# Designing a nanobody against a ParE-like toxin

A tyrosine in a short N-terminal strand is the landmark of this site on the target, the ParE-like toxin domain of a type II toxin-antitoxin protein from Pseudomonadota. Beside it lie nonpolar residues from neighbouring helices and a helical face rich in acidic side chains.

Target sequence: MKPNYKPPFSRFVKKAHKPLQLAIEDAVEEICENPEIGEAKVGDLTGIWVYKFKFNRQEYLVAYRPPTPVETEQGAKVELLIIDFYQVGSHENFYDELKRYLRAEG

Starting nanobody: EVQLVESGGGLVQAGGSLRLSCAASGSSVNTFLMRWYRQAPGKQRELVASIWRRGSTNYVDSVKGRFTISRDNAENTLYLQMNSLKPEDTAVYYCWDLTFYDINVEYWGQGTQVTVSS

This is the structural model for those sequences.
């Protein structure tokens, strides 16, 4: 599977110092190896999953969309499967910012 | 800005071995996710193998057990050890690098030809 980074995710990573960037890279790898490792969201966030990890006693969230069952059947080759990464950040305001981004994206 | 240069391709008999190298250079070298792709004449480019920064690897089923992807992080060099080569492995092999710091910027090498004769 190949990660695809949405702008909020990329902006956060660019501003993070190197040790945090490495922790986020590890989280992306874990998600790509096992897309079901996170928690599936409901309601306004249906289709979005969230994975949590700790770094320097701070909890960070990663919002992503795994391939759907339909996309998995259509993309039988692993290289055709994509995981969209929407956002990474600490818990404060994470879900409100994520919902704003998703509404703006349509 | 990353530059990828492949080497080690050539002509080999079926059952033989080759080792491909990909030297990565530039001011923004990123070893987060690197891959080998190949493209046979008249076919679409396909994934062969992947390696993540922590060393996790993935392979397409047709090469599992025959090919090994590896990386030397100190020299920013990606390898593909190809054993038990078959005529079906004949293709141009491409090195690929996905940056983590820029939005989905992918870098490609120019490719190295591998030809496996019967």
């Amino acid at each position: 599977m190949k990660p695809n980074y949405k702008p909020p995710f990329s902006r956060f990573v660019k501003k993070a110092h190197k040790p945090l960037q490495l922790a986020i890279e590890d989280a992306v790898e874990e998600i790509c190896e096992n897309p079901e490792i996170g928690e599936a969201k409901v309601g306004d966030l249906t289709g979005i999953w969230v994975y949590k990890f700790k770094f320097n006693r701070q909890e960070y969230l990663v919002a992503y969309r795994p391939p759907t069952p339909v996309e998995t059947e259509q993309g039988a080759k692993v290289e055709l499967l994509i995981i969209d990464f929407y956002q990474v950040g600490s818990h404060e305001n994470f879900y409100d910012e994520l919902k704003r981004y998703l509404r703006a994206e349509g | 800005e990353v530059q990828l240069v492949e080497s080690g391709g050539g002509l080999v008999q079926a059952g033989g071995s080759l080792r491909l190298s990909c030297a990565a250079s530039g001011s923004s070298v990123n070893t987060f996710l690197m891959r080998w792709y190949r493209q046979a004449p008249g076919k679409q480019r396909e994934l062969v193998a992947s390696i993540w920064r922590r060393g996790s690897t993935n392979y397409v089923d047709s090469v599992k057990g025959r090919f090994t992807i590896s990386r030397d992080n100190a020299e920013n060099t990606l390898y593909l050890q190809m054993n038990s080569l078959k005529p079906e492995d004949t293709a141009v092999y491409y090195c690929w690098d996905l940056t983590f710091y820029d939005i989905n910027v992918e870098y490609w090498g120019q490719g190295t030809q591998v030809t496996v004769s019967s």

Nothing was measured in the lab: both the structures and the effect of each mutation were computed. Numbering is sequential along each chain, with no antibody scheme applied.

At the start, the binder's CDR3 lay against target Y5 and the nearby helices, while CDR2 faced the acidic stretch from target E25 to E33. Each design was built on the working design, the best one up to that point. All mutations are in the binder.

## Design 1: W52R + R54H

On this prediction, W52R + R54H would make binding far weaker. In CDR2, W52 had rested on target E29 and C32, and R54 had formed salt bridges with target D26 and E30. The variant could not be placed reliably on the target, so its contacts are unknown. Losing a broad aromatic surface or exchanging arginine for a mostly neutral histidine could each have hurt. Both mutations were dropped.

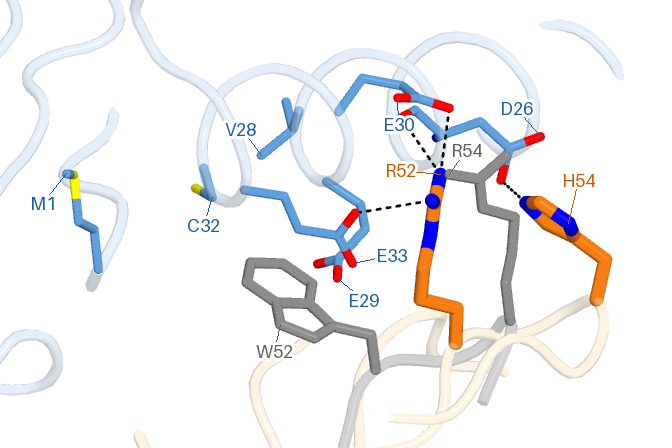
W52R + R54H near target D26, E29, E30, C32 and E33, with old side chains in gray, new ones in orange and target residues in blue. Throughout, dashed lines are the polar contacts of just the one model drawn; the description keeps to bonds found in a majority of the models.

## Design 2: V29G + Y101L

Set against the working design, V29G + Y101L had superior predicted binding. Position 29 in CDR1 made no lasting contact as either residue. In CDR3, Y101 had hydrogen-bonded to target K18 and Q21, whereas leucine simply leaned on Q21. Binder I103 gained contact with target Y5, and binder N104 lost its hydrogen bond to target N4.

The tyrosine's hydrogen bonds were apparently dispensable, but neither mutation can be credited alone, since glycine might have altered the shape of CDR1. Both were carried forward.

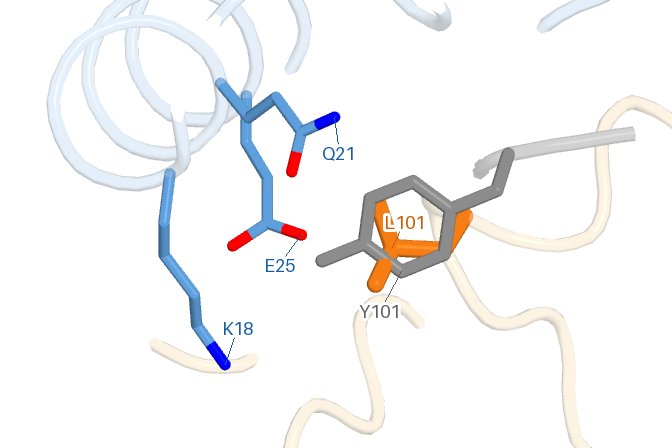
Y101L beside target K18, Q21 and E25.

## Design 3: R53K

The R53K variant's modelled grip on the target was tighter than before. In CDR2, arginine had formed salt bridges with target E25 and D26. Lysine gave up D26 but lay along E25 and kept that charge pair. One close-fitting partner may have suited this position better than a shared interaction. K53 joined the working design.

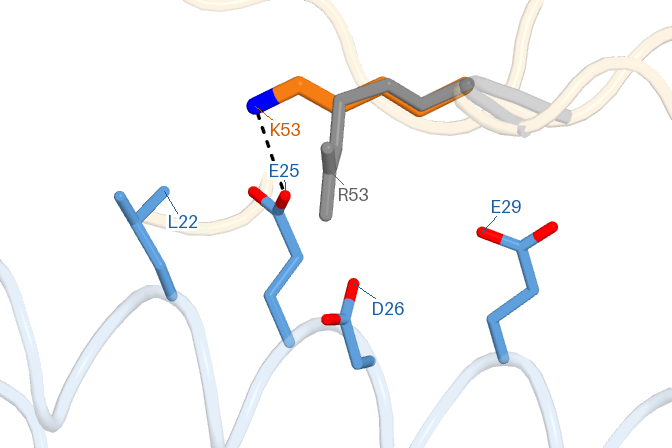
R53K with target L22, E25, D26 and E29.

## Design 4: F100N

With F100N in place, predicted binding was far weaker than for the working design. F100 in CDR3 had sat among target Y5, F9, V13, I24 and E25, a largely nonpolar pocket. Asparagine only grazed Y5. Binder L101 picked up Y5, V13 and I24, while binder F32 lost target E29 and binder I103 lost target S10. A small polar amide was probably a poor filler for this pocket, even with a neighbour's help. F100 stayed.

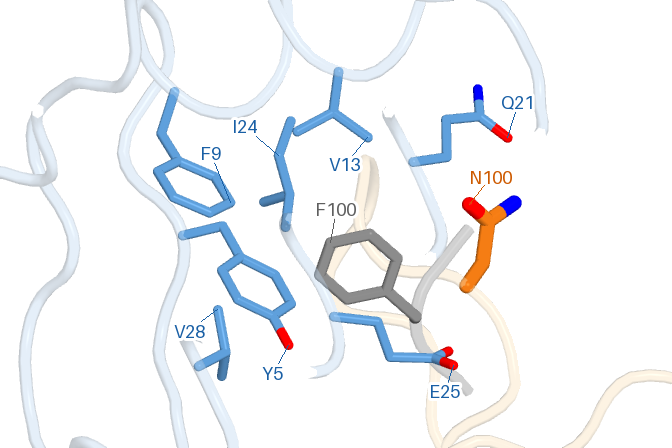
F100N among target Y5, F9, V13, I24 and E25.

## Design 5: S56V

On this prediction, S56V would make binding about the same. Serine and valine both touched target E33 from CDR2, and binder N58 gained a hydrogen bond to target E79. The serine hydroxyl seemed to matter little here. With no clear gain, the mutation was not kept.

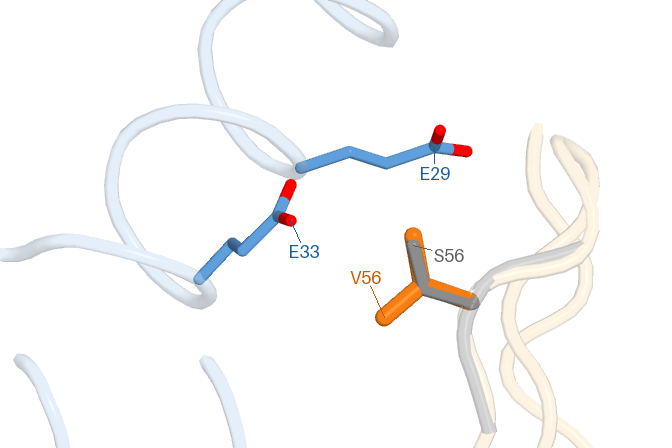
S56V next to target E29 and E33.

## Design 6: W52I

Compared with the working design, W52I had greatly inferior computed binding. The CDR2 tryptophan had spanned target P3, E29 and C32 and hydrogen-bonded to E33. With isoleucine, no dependable binding arrangement emerged. Isoleucine is hydrophobic too, but lacks the indole's reach, flat face and NH donor. This suggests that losing tryptophan could alone have accounted for design 1. W52 was retained.

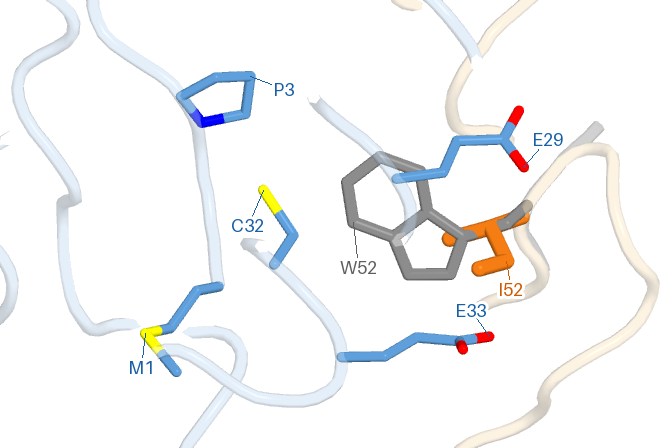
W52I with target P3, E29, C32 and E33.

## Design 7: N104F

The N104F variant's predicted hold on the target was much looser than before. In CDR3, N104 had touched target N4 and Y5 and hydrogen-bonded to the Y5 backbone. Phenylalanine contacted Y5 and S10, but its ring cannot make that bond. Added nonpolar surface apparently could not replace a polar link to the strand, and N104 stayed.

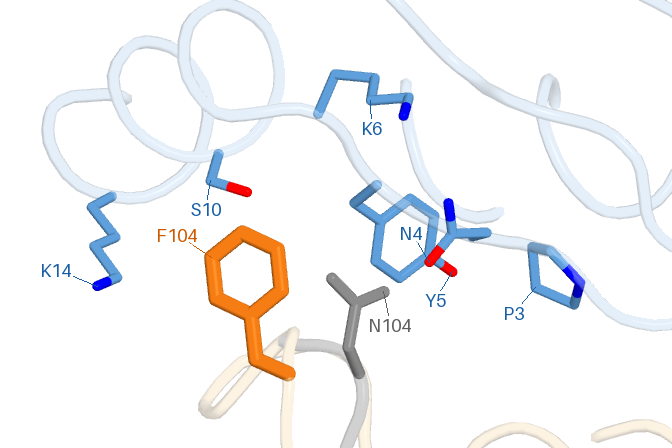
N104F near target N4, Y5 and S10.

## Design 8: Y59W + F100W

With Y59W + F100W in place, binding was expected to be weaker than for the working design. Position 59 in CDR2 only brushed target E79, before and after. W100 kept the phenylalanine's pocket contacts and also reached target V28, so wider contact did not bring a better result. The larger ring may have crowded the pocket, although a cost from Y59W cannot be excluded. Neither was adopted.

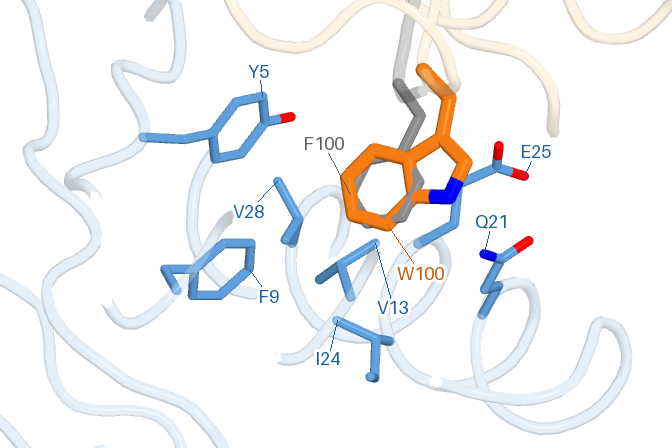
F100W among target Y5, F9, V13, I24, E25 and V28.

## Design 9: E106Y

On this prediction, E106Y would weaken binding greatly. E106 in CDR3 had formed a salt bridge with target K2. Tyrosine still lay against the lysine but offered no opposite charge, and binder W96 lost its own contact with K2. The glutamate may therefore have both paired with the lysine and held it against the tryptophan. E106 was kept.

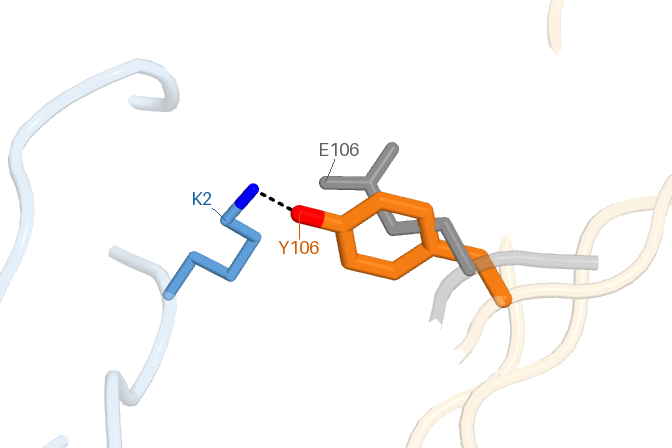
E106Y beside target K2.

## Design 10: F100G

Set beside the working design, F100G showed far inferior modelled binding. Without a side chain, position 100 gave up the pocket and kept only a faint touch on target Y5. As with asparagine, binder L101 took over contacts with target Y5, V13 and I24, and binder I103 lost target S10. Glycine brings no polar side chain, so missing bulk is the simplest explanation for both results. The mutation was discarded.

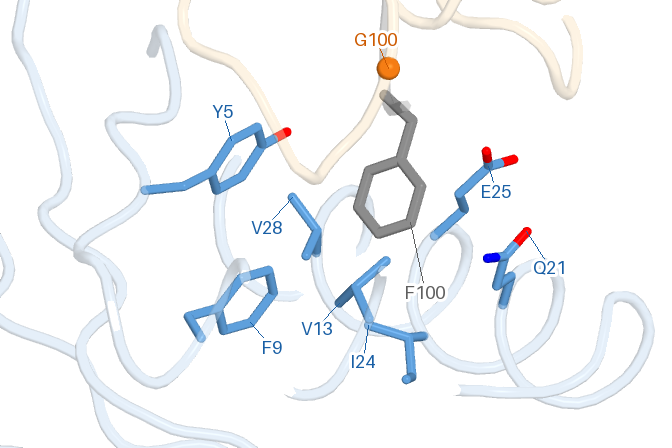
F100G with target Y5, F9, V13, I24 and E25.

## Design 11: F100L

The F100L variant's computed grip was looser than before. Leucine kept target Y5, V13 and E25 but fell short of F9 and I24. The penalty was smaller than with asparagine or glycine, consistent with a nonpolar side chain filling part of the pocket. Phenylalanine remained in the working design.

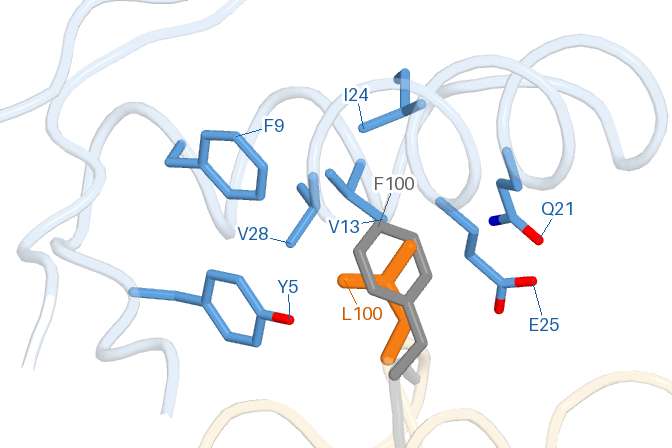
F100L facing target Y5, F9, V13, I24 and E25.

## Design 12: R35H + L98S

With R35H + L98S in place, predicted binding fell far below that of the working design. R35 in CDR1 had hydrogen-bonded to the backbone of target E79, whereas histidine touched target K2 instead. L98 in CDR3 had covered target K2 and P3, and serine made no persistent contact.

Binder N104 traded its bond to the target Y5 backbone for one to S10, and binder I103 reached target F9. The hold on the N-terminal strand seems to have slipped, though the blame cannot be divided between the mutations. Both were dropped.

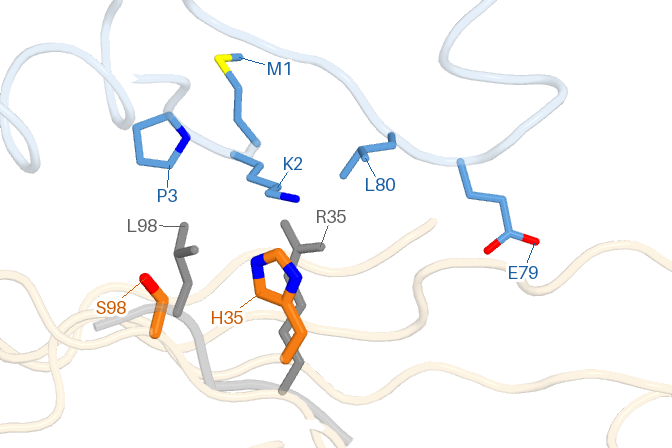
R35H + L98S near target K2, P3 and E79.

## Design 13: I103M

On this prediction, I103M would make binding stronger. Isoleucine in CDR3 had touched target Y5 and S10. Methionine kept both and extended to V13, which also lines the pocket around binder F100. Its longer, flexible, unbranched side chain probably enlarged that nonpolar cluster without crowding it. M103 was carried forward.

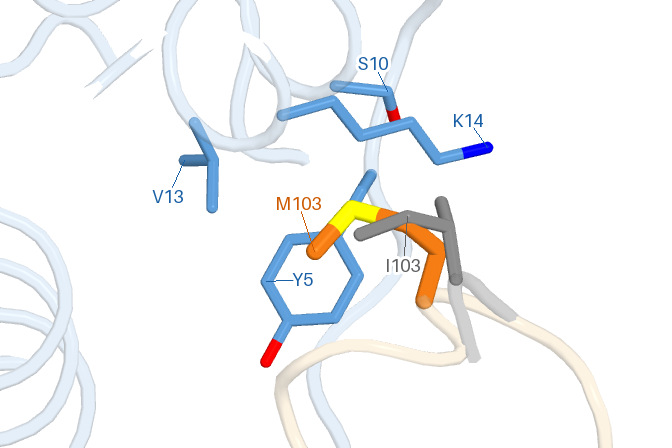
I103M with target Y5, S10, V13 and K14.

## Design 14: F32L

Against the working design, F32L was essentially indistinguishable in predicted binding. Leucine in CDR1 kept the phenylalanine's contacts with target E25 and E29 but lost V28. Also lost were binder L33's contact with target K2, binder W52's with target P3, and binder S56's hydrogen bond to target E33. The contacts do not explain why this cost so little. F32 stayed.

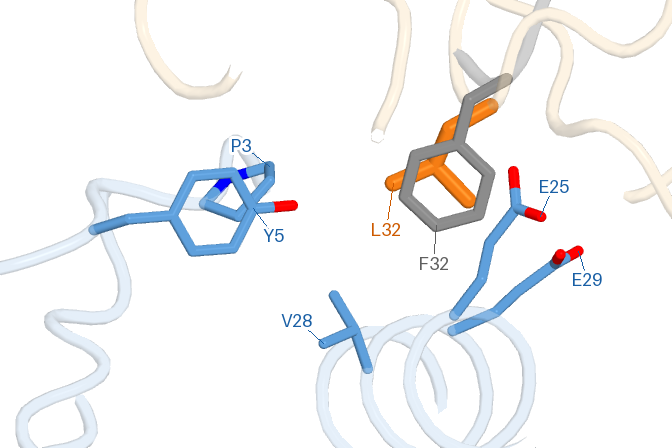
F32L beside target E25, V28 and E29.

## Design 15: S56T + N58R

The modelled hold of S56T + N58R was no tighter or looser than before. In CDR2, threonine still touched target E33 but lacked the hydrogen bond that serine now made, while binder W52 gained one to E33. R58 rested on target E79 as asparagine had, without a salt bridge. Placing a positive charge near an acid did not guarantee a pairing. Neither mutation was kept.

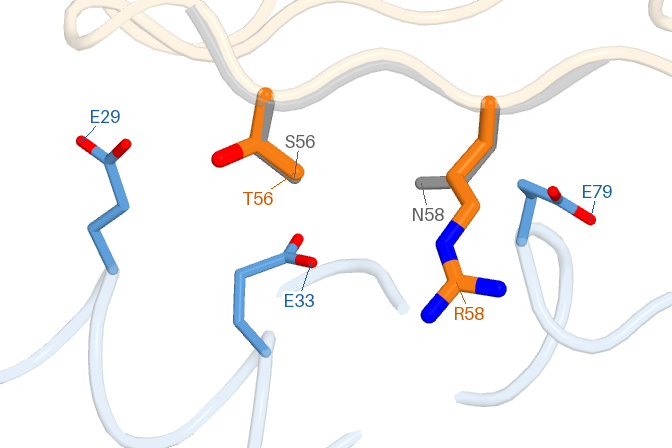
S56T + N58R with target E29, E33 and E79.

## Design 16: S28I

With S28I in place, expected binding was about the same as for the working design. Neither residue at this CDR1 position made sustained contact with the target, so the added nonpolar surface presumably had nothing to cover. Binder L33 lost its contact with target K2 at no evident cost. S28 was retained.

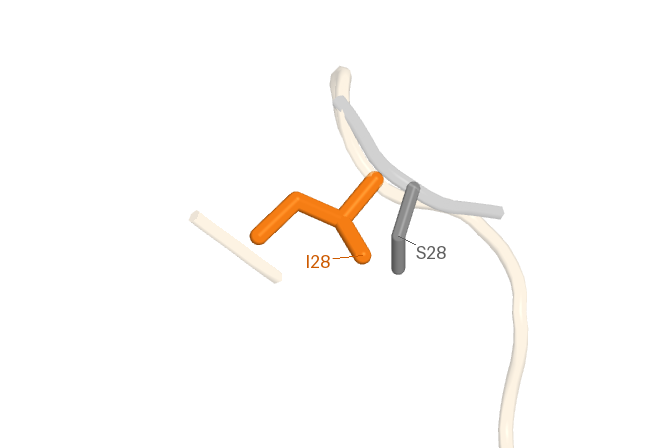
S28I, with no target residue close enough to be drawn.

## Design 17: S50F

On this prediction, S50F would leave binding roughly unchanged. Serine in CDR2 had made no regular contact, whereas phenylalanine reached target V78. Binder Y37 gained a hydrogen bond to target E79, but binder R35 lost its bond to the E79 backbone and framework L47 lost target L80. The gains and losses may have cancelled, and the mutation was not adopted.

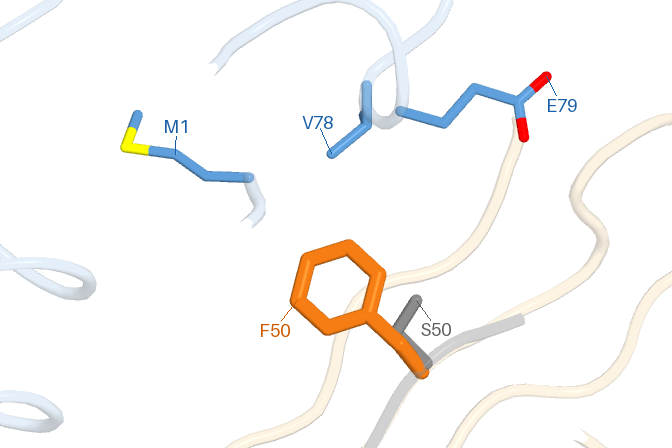
S50F near target M1, V78 and E79.

## Design 18: N104D

Set against the working design, N104D had inferior predicted binding. Aspartate in CDR3 lost the hydrogen bond to the target Y5 backbone and barely reached that residue. It resembles asparagine in shape, but carries a negative charge and lacks the amide donor. Together with N104F, this pointed to the backbone bond as the likely value of N104, which stayed.

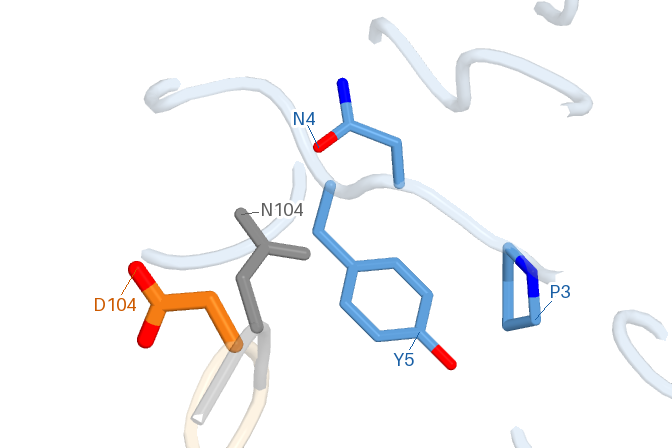
N104D beside target P3, N4 and Y5.

## What the target wants from a binder

The best design overall was design 13, carrying V29G + R53K + Y101L + I103M. Its modelled interface was confident, and its predicted binding was far stronger than that of the starting nanobody.

Final nanobody: EVQLVESGGGLVQAGGSLRLSCAASGSSGNTFLMRWYRQAPGKQRELVASIWKRGSTNYVDSVKGRFTISRDNAENTLYLQMNSLKPEDTAVYYCWDLTFLDMNVEYWGQGTQVTVSS

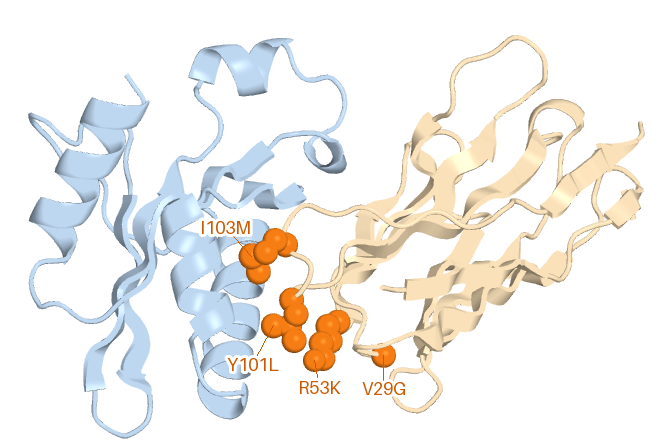
The final complex, with the target in pale blue, the binder in pale orange and side chains that differ from the start as orange spheres.

The predictions favored a well-filled nonpolar pocket around target Y5, F9, V13 and I24. Phenylalanine at binder position 100 suited it best, with flexible methionine at 103 alongside. Leucine at 101 was favored over tyrosine, though only tested together with V29G.

Along the target's N-terminal strand, they favored specific polar partners from the binder: asparagine at 104 for the Y5 backbone and glutamate at 106 for K2. Binder R35 and L98 seemed worth keeping, on evidence from their joint replacement.

On the acidic helix, they favored the binder's broad tryptophan at 52 and lysine at 53 paired with target E25. Binder R54 ended in salt bridges with target E29, E30 and E33, but was never changed alone. Binder positions 28, 32, 50, 56 and 58 tolerated the substitutions tried, without gain.

The predictions argued against shrinking the binder's F100, replacing W52, removing the amide at 104 or the charge at 106, and assuming that a larger side chain or an extra contact will improve the fit.